The target is a 2Fe-2S iron-sulfur cluster-binding protein from Stella, or possibly one domain of it.

Target sequence: MTATVRVRRSGQWVSFACADTESLVDAAAAERIYLPASCRSGTCGTCLVRLVEGGVHISAEAWALSAADRDDGFILACQSRPATPELAIDYDD

Starting binder: GSLEEDKREMLELVIRIIKRLLKRYRDEISESFRRDVEEFMEIIRNAPPKEYRRMGREYYEERRELVRNSPEMRILLSAIGSLEDNMEEIERRQ

Folding the sequences together gives this model.
């Protein structure tokens, strides 16, 4: 399954395609949309972003993501793969 | 966009993450560390984009031992240090 991902940053929405086998960060980079990510292991919190539409699968190694962050709708973009055909993430929220 | 525009945009994204973490962890981080981070964010916003990679690396390296016993401050510091890797990625793909 290939999802359409919309991302808001600096007041602008852009979109990219992301297969359900790749992370949001890797798929975005393939289309020259650079999302913050450093270690890509889920340990640093650099790719923390609010998921505002749709769903993701987050790897078990995403320990930098607290229960409170999950309750508030945050994900780690580097450790997330699409679970729905459309999703939106928001760096401005 | 241009290389410099991509770097400025990445810096603003990282700064938003840092501000979110400062707010989230306000009870777990020291006041002196919070002020130091806020000062850094102002300094780097006024620096040329070609310096962002070095400035992130140096900030992280200078402080990583000081924060080793605070998970929250380590997470915050790693977000700043990520400027090195994130700017390198933009440079590699341009």
């Amino acid at each position: 399954m290939t999802a359409t991902v919309r991302v808001r940053r600096s007041g602008q929405w852009v979109s990219f395609a992301c297969a359900d086998t790749e992370s949001l960060v890797d798929a975005a980079a393939a289309e020259r949309i650079y999302l913050p990510a450093s270690c890509r292991s889920g340990t640093c919190g650099t790719c923390l972003v609010r998921l505002v539409e749709g769903g993701v699968h987050i790897s078990a190694e995403a320990w930098a993501l607290s229960a409170a962050d999950r309750d508030d709708g945050f994900i780690l973009a580097c450790q997330s793969r699409p679970a729905t055909p459309e999703l939106a993430i928001d760096y401005d929220d | 966009g241009s290389l410099e525009e991509d770097k400025r945009e990445m810096l603003e994204l990282v700064i938003r993450i840092i501000k979110r973490l400062l707010k989230r962890y306000r009870d777990e981080i020291s006041e002196s560390f919070r002020r130091d981070v806020e000062e850094f964010m102002e300094i780097i916003r006024n620096a040329p984009p070609k310096e962002y990679r070095r400035m992130g690396r140096e900030y992280y390296e200078e402080r990583r031992e000081l924060v080793r016993n605070s998970p929250e401050m380590r997470i915050l510091l790693s977000a700043i240090g990520s400027l090195e890797d994130n700017m390198e990625e933009i440079e590699r793909r341009q």

The site consists mostly of loops. The target's Tyr34, Pro36 and Tyr91 offer nonpolar surface, with Arg9, a cysteine-rich loop and the acidic Asp69 and Asp72 nearby. The binder meets it with helices 1 and 4. All structures and binding effects here are computed, not measured. Mutated residues always belong to the binder, and the partners they touch belong to the target.

## Trial 1: R16P/I75M/A79I

Arg16 forms a salt bridge with Asp92, while Ile75 grazes Cys44 and Ala79 grazes Thr46. Grafting R16P/I75M/A79I onto the starting binder, the current lead, is predicted to loosen its grip greatly. No reliable pose emerges. Proline cannot keep the salt bridge and may distort helix 1.

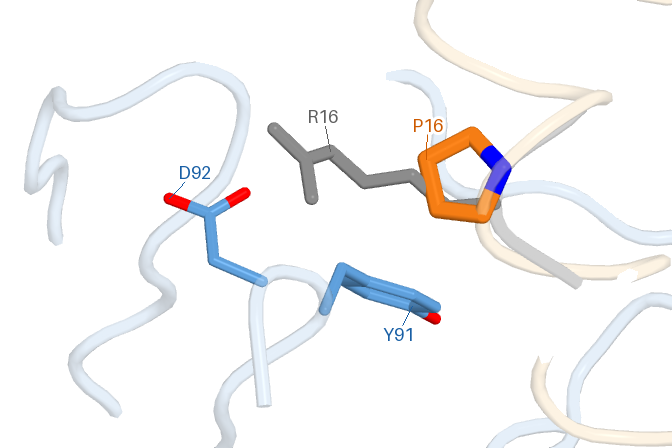
R16P near target Tyr91 and Asp92, with the old side chain gray, the new one orange and target residues blue. Dashes in these pictures mark polar contacts in a single prediction; the text goes by what most predictions agree on, which may be fewer bonds.

## Trial 2: L13F/V14Y/R24Q

Leu13 rests against Arg9, Pro36 and Tyr91, and Val14 against Pro36. Arg24 hydrogen-bonds to Ser66 and pairs with Asp69 and Asp72. This binder is predicted to underperform the current lead by far. Its placement is uncertain, but aromatic crowding around Pro36 and the lost charge are plausible causes.

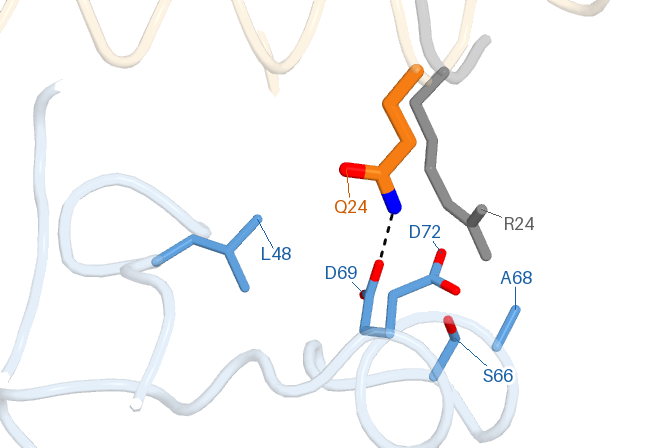
R24Q near target Ser66, Asp69 and Asp72.

## Trial 3: L13R/R24Q/E89D

Leu13 sits on Pro36, Arg24 serves the acidic patch, and Glu89 brushes Arg40. The variant shows sharply reduced predicted binding and no dependable pose. Arginine at 13 may be repelled by the target's Arg9.

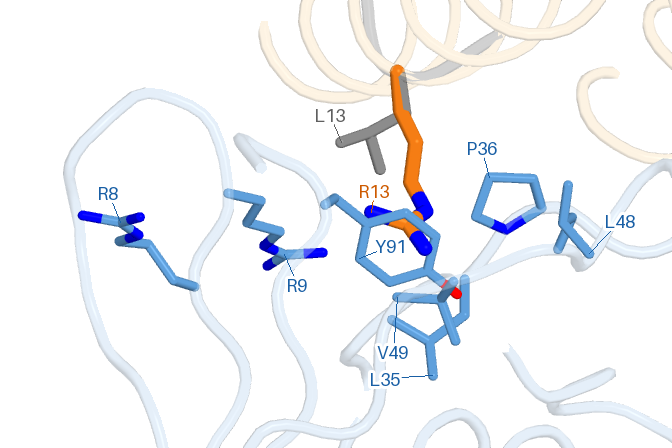
L13R, laid onto the earlier pose, near target Arg9, Pro36 and Tyr91.

## Trial 4: M10Y/R24S/A79Q

Met10 lies across Tyr34, Leu35 and Pro36, Arg24 reaches Asp69 and Asp72, and Ala79 skims Thr46. Grafting on these mutations greatly weakens the modelled grip. The binder cannot be placed confidently. Serine gives up the salt bridges, and a rigid tyrosine may fit less well than flexible methionine.

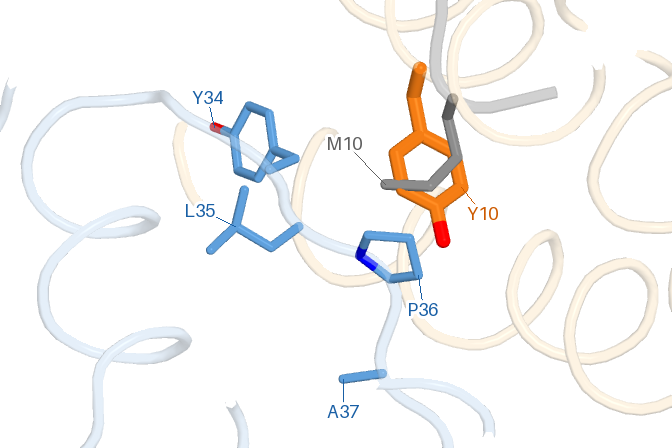
M10Y near target Tyr34, Leu35 and Pro36.

## Trial 5: M10G/I75T/S82A

Met10 covers the Tyr34 loop, Ile75 grazes Cys44, and Ser82 rests on Thr46. The mutated binder is expected to underperform the current lead. Its pose is unresolved, though glycine would remove nonpolar packing and could loosen helix 1.

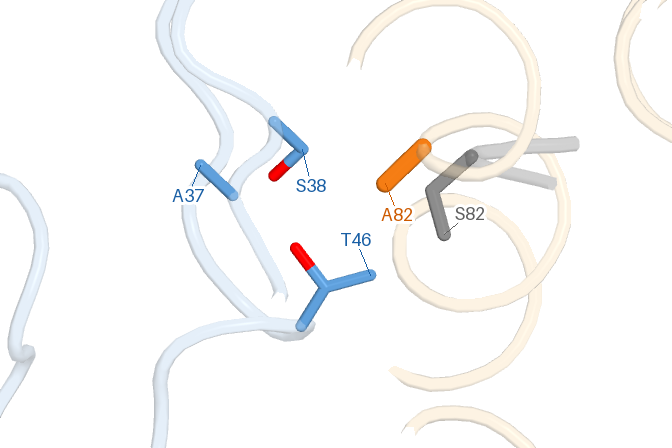
S82A near target Ala37, Ser38 and Thr46.

## Trial 6: L13Q/R16K/R93L

Leu13 contacts Arg9, Pro36 and Tyr91, and Arg16 pairs with Asp92. Arg93 lies against Ala29 and Tyr34 and hydrogen-bonds to the backbone at Ala29 and Arg32. The variant shows reduced predicted binding. With no trustworthy pose, the contacts cannot explain why.

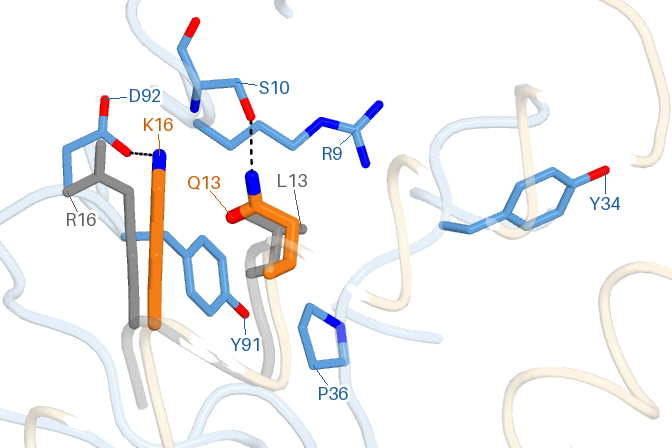
L13Q and R16K near target Pro36, Tyr91 and Asp92.

## Trial 7: I17S/S78I/R93L

Ile17 leans on Pro36, Ser78 skims Cys44 and Thr46, and Arg93 engages Ala29, Arg32 and Tyr34. Grafting these changes onto the current lead loosens its predicted grip. Ser17 hydrogen-bonds to the Thr46 backbone, Ile78 meets Cys44, and Leu93 keeps only Tyr34. The binder's Ser82 and Asn86 also lose packing, so thinner coverage of Pro36 may outweigh the gains.

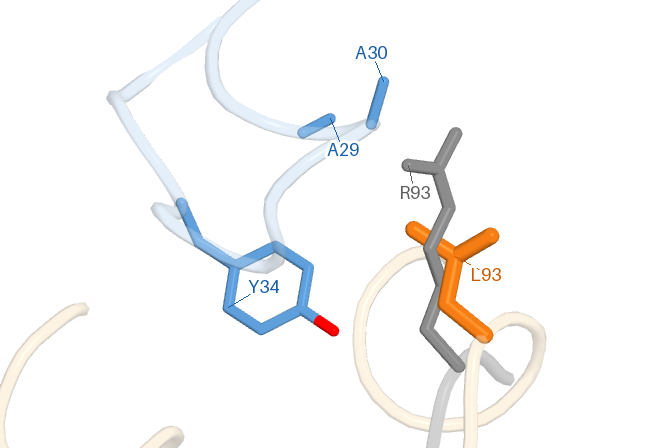
R93L near target Ala29 and Tyr34.

## Trial 8: L13V/R24E/E89R

Leu13 touches Arg9, Pro36 and Tyr91, Arg24 pairs with the aspartates, and Glu89 brushes Arg40. This binder is computed to underperform the current lead. Val13 keeps the same partners, and Arg89 bonds to the Leu35 backbone. Glu24, however, puts negative charge beside Asp69, a likely penalty that new contacts with the target's Arg40 do not offset.

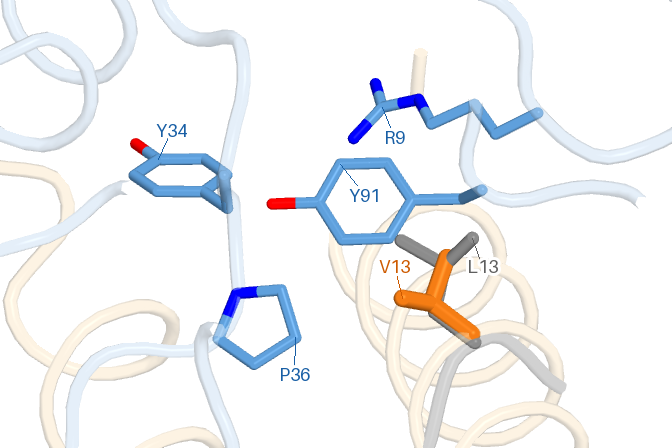
L13V near target Arg9, Pro36 and Tyr91.

## Trial 9: V14A/R16L/D85N

Val14 touches Pro36, Arg16 pairs with Asp92, and Asp85 hydrogen-bonds to Ser38. The variant shows weaker predicted binding, without a settled pose. Smaller nonpolar surface and lost charges could each contribute.

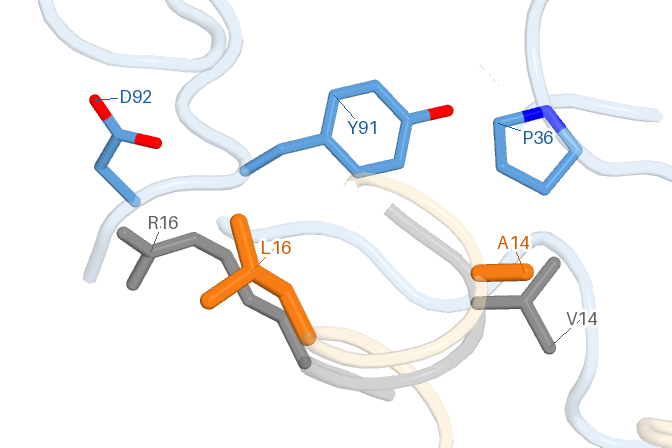
R16L and V14A near target Pro36, Tyr91 and Asp92.

## Trial 10: M10L/R20I/R24L

Met10 covers the Tyr34 loop, and Arg24 pairs with Asp69 and Asp72. Arg20 rests on Phe74 and hydrogen-bonds to the backbone of Leu48, Tyr91 and Asp93. Grafting on this set loosens the predicted grip severely. No credible pose remains, plausibly because hydrocarbon side chains cannot replace the arginines' polar bonds.

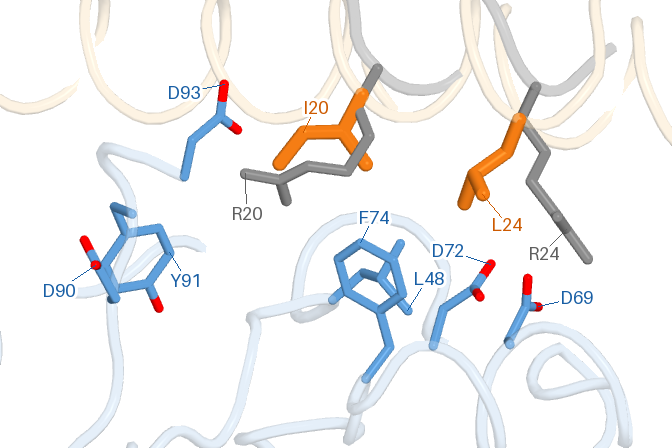
R20I and R24L near target Asp69, Asp72 and Phe74.

## Trial 11: E9F/L21R/A79I

Glu9 forms a salt bridge with the target's Arg9, while Leu21 grazes Leu48 and Ala79 grazes Thr46. This binder is predicted to outperform the current lead, and replaces it. Phe9 lies against Arg9 and Ser10, Ile79 meets Gly45, and Arg21 comes within reach of Asp69. Added packing may repay the lost salt bridge. A79I also appeared in trial 1, so its effect cannot be separated from its companions'.

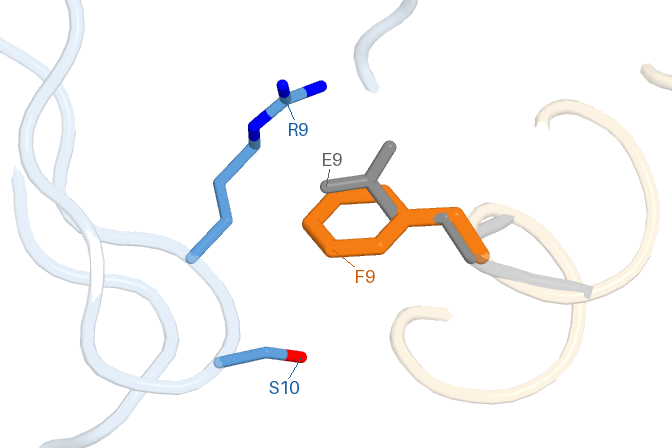
E9F near target Arg9 and Ser10.

## Trial 12: I17D/R20A/D85Y

In the new lead, Ile17 touches Pro36, Arg20 rests on Phe74, and Asp85 pairs with Arg40. The variant shows greatly reduced predicted binding. Its pose is unclear, but it puts a charge against nonpolar surface and removes side chains that suited their partners.

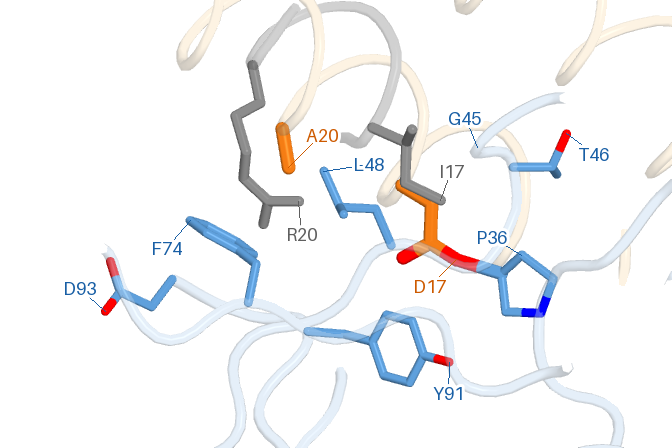
I17D and R20A near target Pro36, Leu48 and Phe74.

## Trial 13: L13Q/V14I/S78E

Leu13 contacts Arg9 and Pro36, Val14 contacts Pro36, and Ser78 has no stable partner. Grafting on these mutations improves the predicted grip, and they are carried forward.

The pose shifts. Gln13 packs against Pro36 and Tyr91 and hydrogen-bonds to the Thr46 and Leu48 backbone, while Ile14 and Glu78 make only glancing contact. The binder's Phe9 spreads onto Tyr34 and Pro36 and its Asp6 pairs with Arg9, though Arg16 releases Asp92. L13Q was in a losing set in trial 6, so any benefit probably depends on context, perhaps on Phe9 covering Pro36.

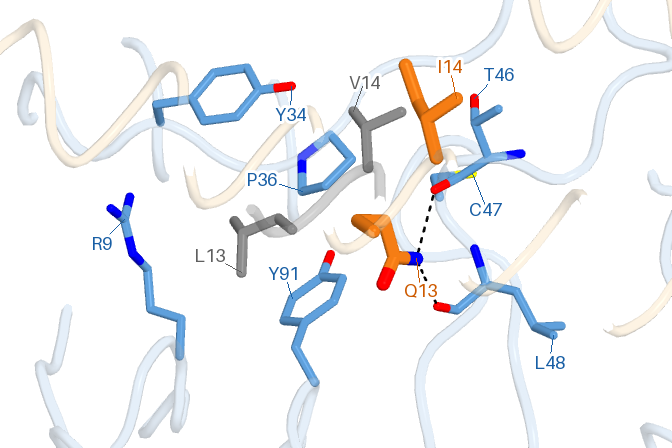
L13Q and V14I near target Pro36, Thr46, Leu48 and Tyr91.

## Trial 14: R20E/E78R/R93Y

Arg20 now pairs with Asp69 and touches Leu48 and Phe74. Glu78 skims Cys39, Ser41 and Cys44, while Arg93 lies on Ala29 and Tyr34. This binder is predicted to fall far short of the current lead. Arg78 bonds to Thr43, and Tyr93 trades Tyr34 for Arg32. Repulsion between Glu20 and Asp69 is a likely cause, along with the lost bridge from the binder's Asp85 to Arg40.

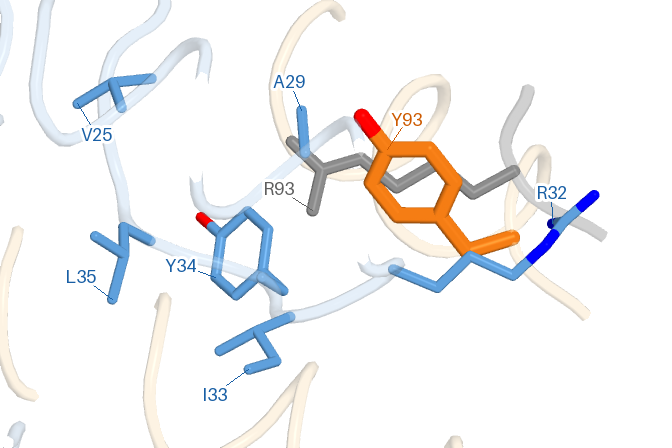
R93Y near target Ala29, Arg32 and Tyr34.

## Trial 15: E5Q/F9A/D85Y

Glu5 brushes Arg9, Phe9 spans Arg9, Tyr34, Pro36 and Tyr91, and Asp85 holds Arg40 by both side chain and backbone. The variant shows far weaker modelled binding and no clear pose. Alanine would leave the nonpolar patch uncovered, and tyrosine cannot form the salt bridge.

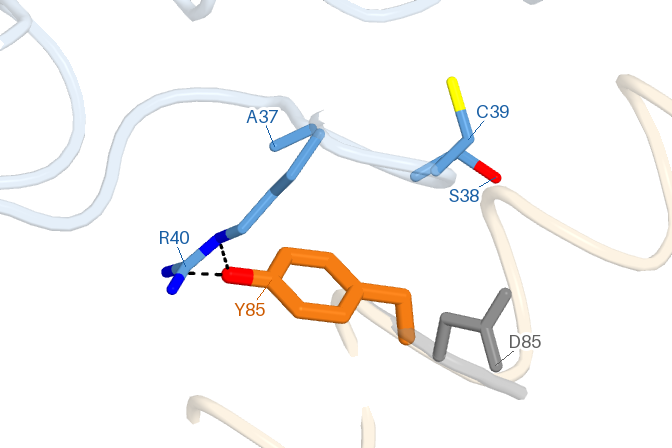
D85Y near target Ser38, Cys39 and Arg40.

## Trial 16: R16K/I75M/R93L

Arg16 hydrogen-bonds to the Tyr91 and Asp93 backbone, and Ile75 has no lasting contact. Arg93 lies on Ala29 and Tyr34 and bonds to the Ile33 backbone. Grafting on this set tightens the predicted grip, making it the current lead.

Lys16 keeps the Tyr91 bond, Met75 grazes Thr43 and Cys44, and Leu93 retains the packing. The binder's Arg20 gains a bridge to Asp72 and Arg21 bonds to the Ala64 backbone, while Gln13 releases Thr46 and Leu48. Each mutation appeared earlier in a losing set, so the gain may come from how they settle this pose.

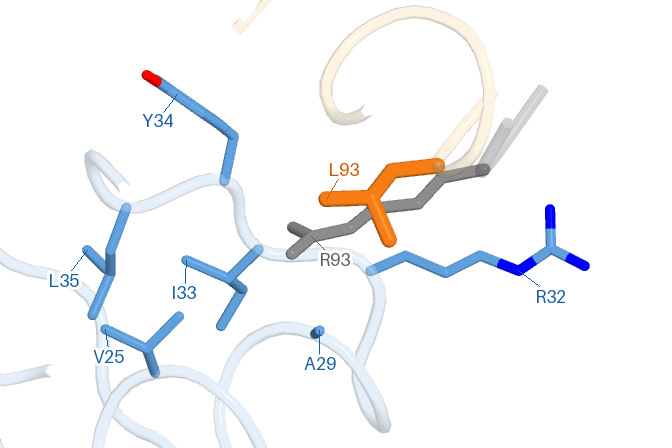
R93L near target Ala29, Ile33 and Tyr34.

## Trial 17: Q13W/I17Y/Q94W

Gln13 touches Pro36 and bonds to the Tyr91 backbone, Ile17 rests on Leu48, and Gln94 makes a backbone hydrogen bond with Arg32. This binder is predicted to underperform the current lead by a wide margin. Trp13 and Tyr17 both pack against Leu48, while Trp94 finds no partner. The binder's Arg20 loses Asp69, although Arg24 picks it up. The large rings may displace helix 1, but the contacts do not fully explain the drop.

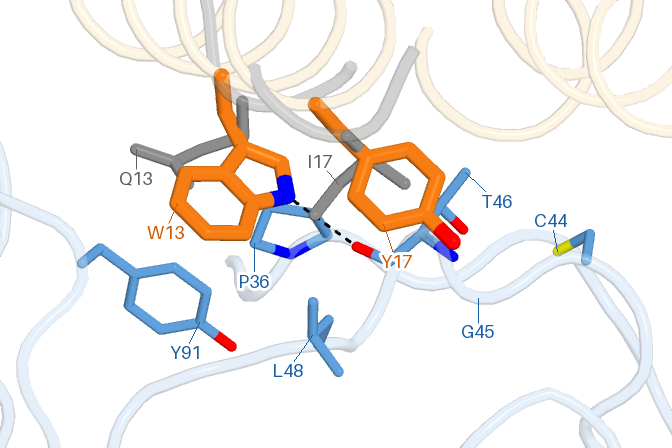
Q13W and I17Y near target Pro36, Leu48 and Tyr91.

## What the target wants

The best design comes from trial 16 and combines E9F/L13Q/V14I/R16K/L21R/I75M/S78E/A79I/R93L. It is predicted to bind far better than the start, with a confidently modelled interface.

Final binder: GSLEEDKRFMLEQIIKIIKRRLKRYRDEISESFRRDVEEFMEIIRNAPPKEYRRMGREYYEERRELVRNSPEMRMLLEIIGSLEDNMEEIERLQ

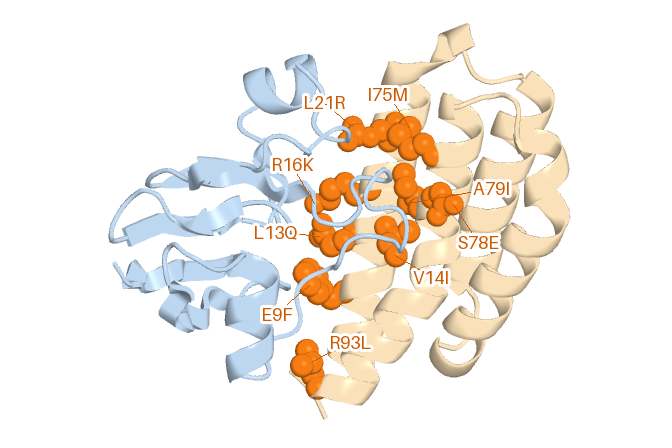
The final complex, with the target pale blue, the binder pale orange and side chains that differ from the start as orange spheres.

Since mutations came in groups, individual preferences are inferences. The predictions favor nonpolar cover for the target's Tyr34 and Pro36: an aromatic at binder position 9, with Met10, Ile90 and Leu93 around Tyr34. Binder Ile17 suits Leu48, and Ile79 suits Cys44 and Thr46. Hydrogen-bonding side chains at 13, 16 and 86 meet exposed target backbone at Tyr91 and Ala37.

They also favor complementary charge. Binder arginines at 20 and 21 face the acidic Asp69 and Asp72 patch, while aspartates at 6 and 85 pair with the target's Arg9 and Arg40. Every set replacing binder Arg24 fared worse, although it has no steady contact in the final pose.

The predictions argue against acids at binder positions 17, 20 or 24, large aromatics at 13, tyrosine at 85, proline within helix 1, and stripping the side chains from 9 or 10.